# Fitting a minibinder to a partly polar helix

A short helix with serine hydroxyls, charged side chains and a few hydrophobic residues poses a chemical problem: a binder must cover the greasy parts without stranding the polar ones. That was the main site here, on a putative low-complexity protein from Allocoleopsis; the sequence may be just one domain of it. Nothing was measured, and all structures and binding effects are model predictions.

Target: MKTKKAMKTSELLSRYAVGQRDFRGANLMGAQLKKVNLSYADFSGADLRGANLTSANLSYANLQEATLTGANLTEANLTKVNLTQTHIHEANFSRANLRGAIMPDGVIQT

Starting binder: MDRFSNFPNLSDEELRERFKETLKEYEKYADEDHYSPELSKAVMEFSKFFKKKFGEEELLKILEE

In silico complex, binder last:
Amino acid sequence: MKTKKAMKTSELLSRYAVGQRDFRGANLMGAQLKKVNLSYADFSGADLRGANLTSANLSYANLQEATLTGANLTEANLTKVNLTQTHIHEANFSRANLRGAIMPDGVIQT
Amino acid sequence: MDRFSNFPNLSDEELRERFKETLKEYEKYADEDHYSPELSKAVMEFSKFFKKKFGEEELLKILEE
């Protein structure tokens, strides 16, 4: 079992602000990321279980093999996001923009 | 935002402490499910300023502790 120290939301925002985009495998379980801009970030394999991503901008982000179980993505911008093999059980995508997203089964959303 | 108005008069150690305080304030708002565009901007701009002044290695030390 791979367990990472939880990344603080302020740390994520700070790293993103200075240009870091590589957050592969980050532990963001339960993170409060409402309205945060994380476009183009690589969250492949990240743990986002129960994260609050309401209205967040994740356009063009890579969430391949990430875990979004129970995450709140209401109104999130998910355009062109890669959700390949992402675990989305009980995630809330209400009113999210999924145009162009690669869905968990590999099908591109129109 | 007035939180940065005294920057030219702060020592390096005071700047480090002010940055840590800004990060902690952001965490408190986030934990309370509050969103503050002003505080988000403060974290982002302070992070850029801090990296420019002290370098990326020093920034990462603070973020990781």

The binder's helices 2, 3 and 4 lay against the target helix spanning T9 to V18, while a binder loop reached toward target K35 and N52. Each variant was made from, and compared with, the best design so far, called the template.

## 1. E27→S

Replacing E27 with serine was predicted to weaken binding. From binder helix 2, glutamate had touched target K8 and S10 and hydrogen-bonded to the S10 side chain and the backbone of T9 and S10. Serine kept only the side-chain bond, probably being too short to reach the backbone.

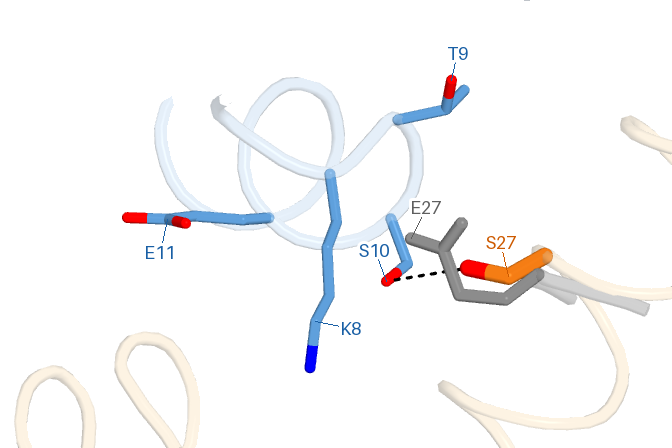
E27→S beside target K8, T9, S10 and E11, with the old side chain gray, the new one orange and target residues blue. These views use one predicted model apiece and draw its polar contacts as dashes; the description keeps to bonds found in a majority of the models.

## 2. E27→N

Asparagine at the same position was predicted to be neutral, and the template stayed. It gave up target K8 and T9 but bonded to both the side chain and backbone of S10. Set against serine, this suggested that the S10 backbone bond mattered and that charge was not essential.

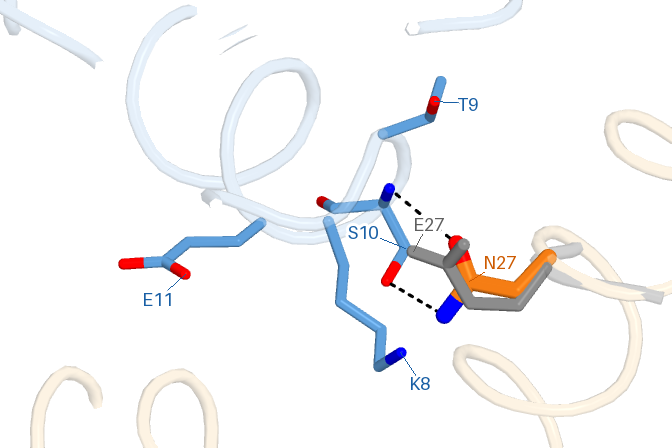
E27→N with target K8, T9, S10 and E11.

## 3. L23→Y

The L23→Y variant was expected to be a much weaker binder. Leucine in helix 2 had rested against target S10, whereas tyrosine only grazed S10 and S14. Binder V43 lost target L13 and binder D33 lost N52, although new contacts formed at target Y16 and V18. The ring may have fitted poorly and unsettled its neighbours.

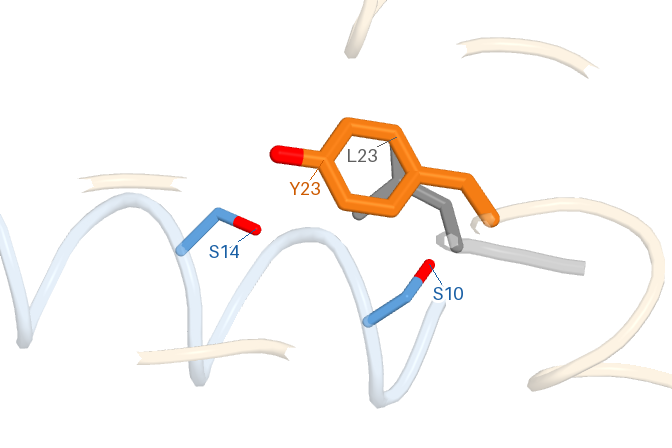
L23→Y with target S10 and S14.

## 4. E27→D

Shortening E27 to aspartate gave a predicted gain, and this variant became the template. Aspartate still touched target K8 and S10 and bonded to the S10 side chain and backbone, but lost the T9 bond. The contacts alone did not explain the gain; a shorter side chain may sacrifice less flexibility in holding S10.

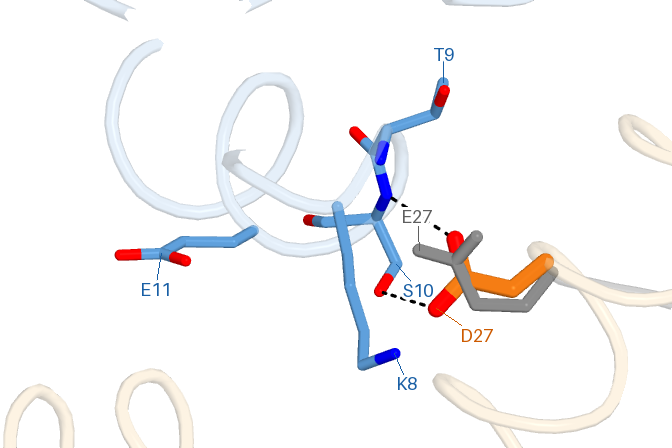
E27→D with target K8, T9, S10 and E11.

## 5. S47→L

S47→L was predicted to destabilize the complex severely. Serine in helix 3 had sat against target S14 and hydrogen-bonded to it. With leucine, the binder could not be placed reliably, so its contacts were unknown. A bulky side chain with no hydroxyl plausibly suited this close polar contact badly.

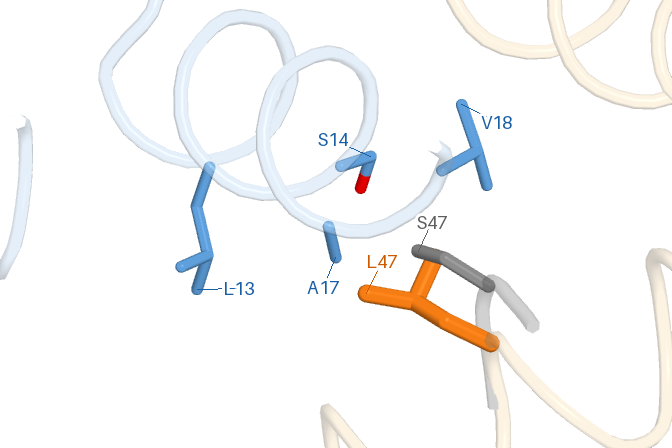
S47→L with target L13, S14, A17 and V18.

## 6. L23→E and Y26→D

Together, L23→E and Y26→D brought a large predicted loss. In helix 2, tyrosine had covered target T9, S10 and L13, but aspartate made no lasting contact. Glutamate at 23 merely brushed target K8, S10 and E11, and binder D27 lost its hold on S10. Trading packing surface for charge probably loosened this helix, though neither replacement could be blamed alone.

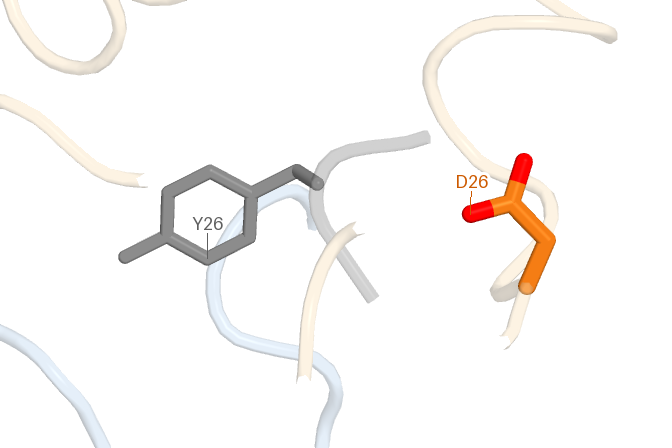
Y26→D, with the old binder laid onto the new pose and no target residue near enough to draw.

## 7. D27→P

Proline in place of D27 was predicted to be strongly deleterious. No trustworthy binding arrangement emerged. Proline cannot reproduce aspartate's hydrogen bonds to target S10, and it may also have distorted helix 2.

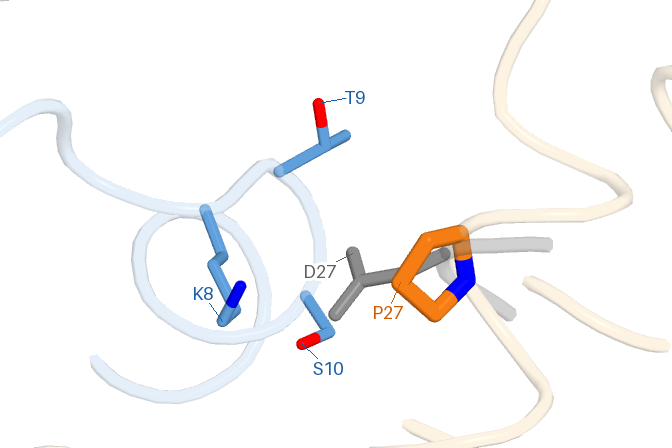
D27→P, laid onto the earlier design's pose, with target K8, T9 and S10.

## 8. D33→Q and L59→F

Combining D33→Q with L59→F left predicted binding about unchanged, and neither was kept. In the loop, glutamine lost the bond to target N52 and only skimmed Q32. In helix 4, phenylalanine retained leucine's contact with target V18 and added S14, which binder V43 lost. Both replacements may have been tolerated, or their effects may have cancelled.

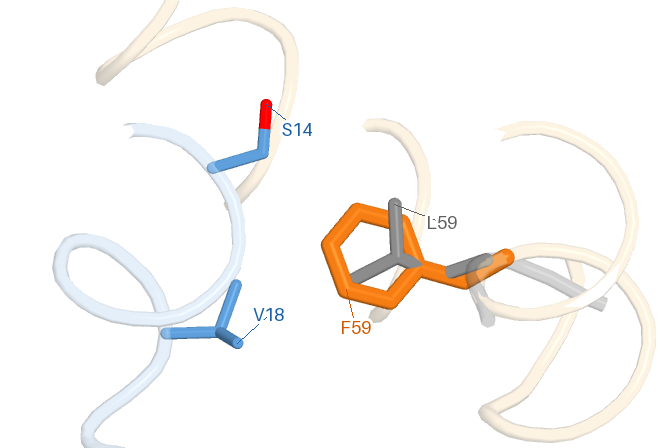
L59→F with target S14 and V18.

## 9. S47→N

S47→N was predicted to weaken binding sharply. Asparagine preserved the hydrogen bond to target S14 and also reached A17, yet binder V43 lost S14 and binder K48 lost A17. Since polar asparagine and nonpolar leucine both fared badly, size was the likelier constraint here.

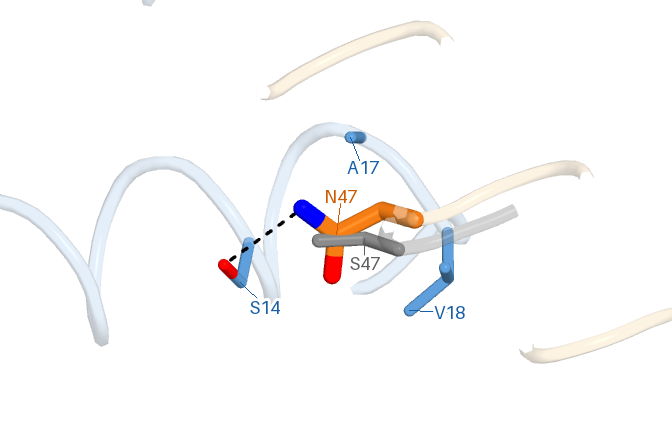
S47→N with target S14, A17 and V18.

## 10. D27→N and D33→E

The variant carrying D27→N and D33→E was expected to be a weaker binder. Asparagine kept the hydrogen bonds to target S10 but no longer nestled against K8 and S10. Glutamate in the loop exchanged the N52 bond for a glancing contact with target Q32. The earlier single replacements had favored aspartate over asparagine at 27, which could account for the loss, but the loop's share was unresolved.

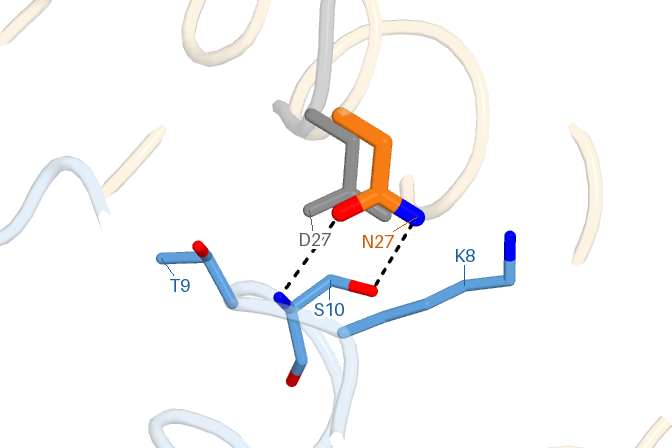
D27→N with target K8, T9 and S10.

## 11. L23→E and L59→D

Pairing L23→E with L59→D was predicted to destabilize the complex greatly. The leucines had contacted target S10 and V18 respectively, and the variant had no dependable placement. Desolvating carboxylates at such spots is probably costly, especially against valine, but the replacements were not separated.

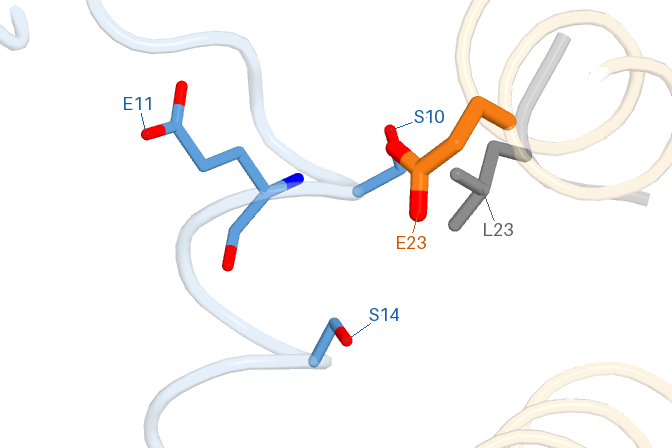
L23→E, laid onto the earlier design's pose, with target S10, E11 and S14.

## 12. L63→G

L63→G produced a predicted loss. Leucine in helix 4 had lain across target E11 and S14; glycine scarcely reached E11, and binder V43 also lost S14. Removing the side chain likely left a gap, and glycine may have softened the helix as well.

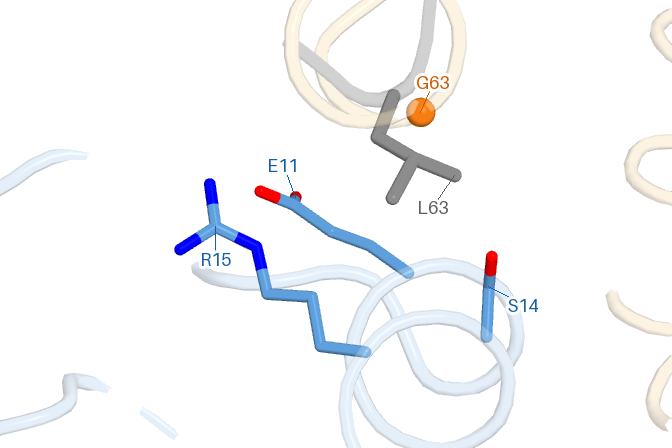
L63→G with target E11, S14 and R15.

## 13. K24→D and I62→V

K24→D with I62→V was predicted to be neutral and was not carried forward. Neither position, in helices 2 and 4 respectively, engaged the target consistently before or after. That probably explained why even a charge reversal made little difference.

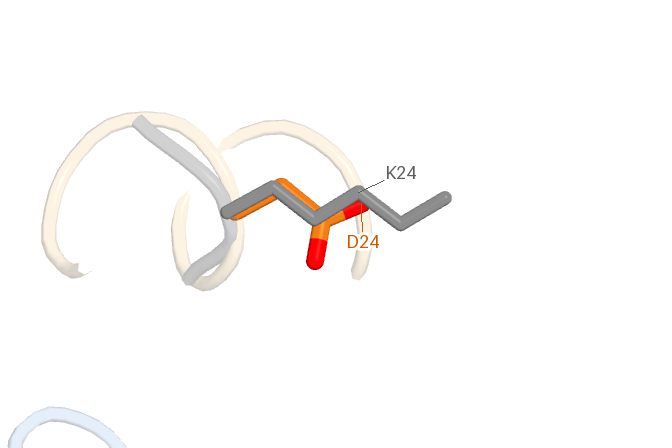
K24→D, with no target residue close enough to be drawn.

## 14. L59→A and L63→V

Making both L59→A and L63→V was predicted to be highly deleterious. Alanine let go of target V18, while valine still met E11 and S14. Binder E56 picked up V18, and binder K48 lost A17. The pair suggested that helix 4 needed substantial side chains, although valine's poor helix propensity could also have contributed.

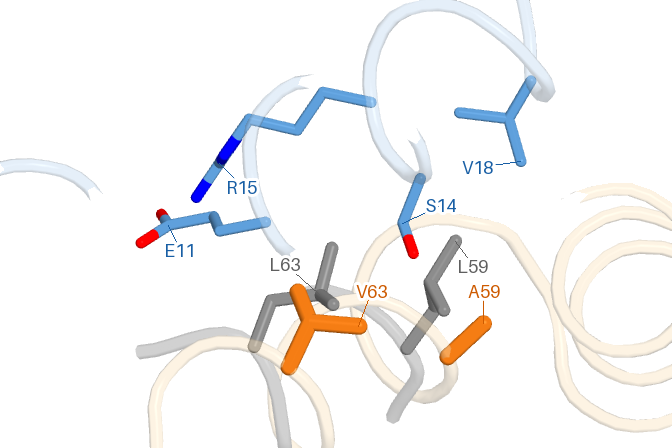
L63→V and L59→A with target E11, S14, R15 and V18.

## 15. D27→Q and D33→I

With D27→Q and D33→I, the design was expected to be a far weaker binder. The binder shifted: glutamine bonded to target S14 instead of S10, and isoleucine in the loop had no stable partner. Binder L23 lost S10, and Y26 slid from T9 and S10 toward S14. Binder A30 and D31 took up S10, apparently without compensating. Either replacement could have driven the movement.

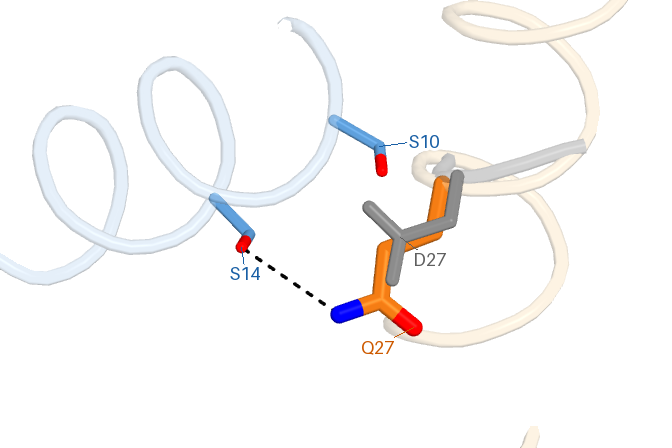
D27→Q, with the old binder laid onto the new pose, beside target S10 and S14.

## 16. D33→G and L63→Y

D33→G together with L63→Y was predicted to strengthen binding, and both entered the template. Tyrosine retained leucine's contacts with target E11 and S14, extended to R15, and hydrogen-bonded to S14 and the R15 backbone. Glycine gave up the N52 bond and only lightly met target Q32 and K34. Binder E64 lost its salt bridge to R15 but also escaped a like-charge approach to E11. Tyrosine's combination of broad ring and hydroxyl was a plausible source of the gain, though it was never tested without the glycine.

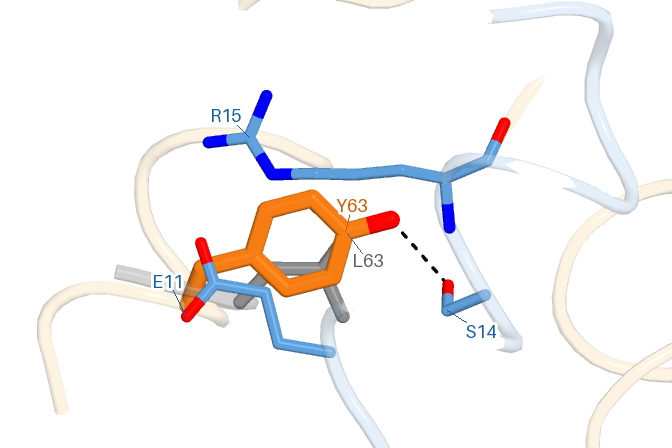
L63→Y with target E11, S14 and R15.

## The resulting design

The best design carried E27→D, D33→G and L63→Y. It was expected to be a stronger binder than the start, and its interface was modelled with confidence.

Final binder: MDRFSNFPNLSDEELRERFKETLKEYDKYADEGHYSPELSKAVMEFSKFFKKKFGEEELLKIYEE

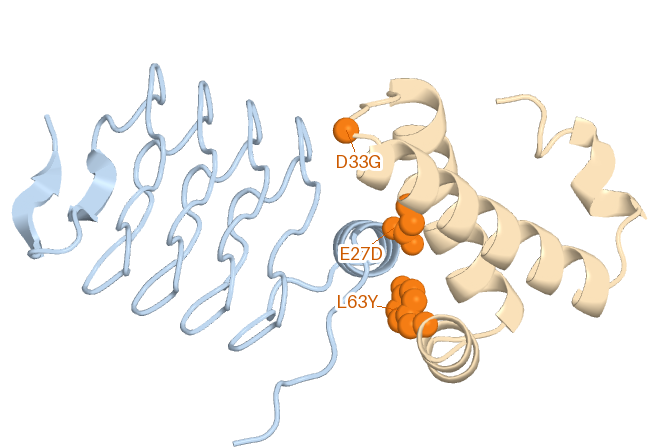
The whole final complex, with the target pale blue, the binder pale orange and side chains that differ from the start as orange spheres.

## What this target wants

The predictions favored a binder that satisfied target S10 and S14 while covering the surface around them. At binder position 27, aspartate did best, bonding to both the side chain and backbone of S10. Position 47 favored a small serine against S14. Position 63 appeared to want bulk over target E11 and S14, with tyrosine adding hydrogen bonds and reaching R15.

Around these, binder L23 and Y26 covered the start of the target helix, and position 59 suited a large hydrophobic residue against V18. Binder V43 and M44 covered target L13, while K48 and K51 met A17 and V18 and Y35 met K34 and K35, but none of these was varied. The loop's bond to target N52 appeared dispensable.

The predictions argued against enlarging position 47, putting tyrosine at 23, using serine or proline at 27, and reducing 63 to glycine. Paired replacements also cautioned against acidic residues at 23, 26 and 59, and against shrinking 59 and 63 together.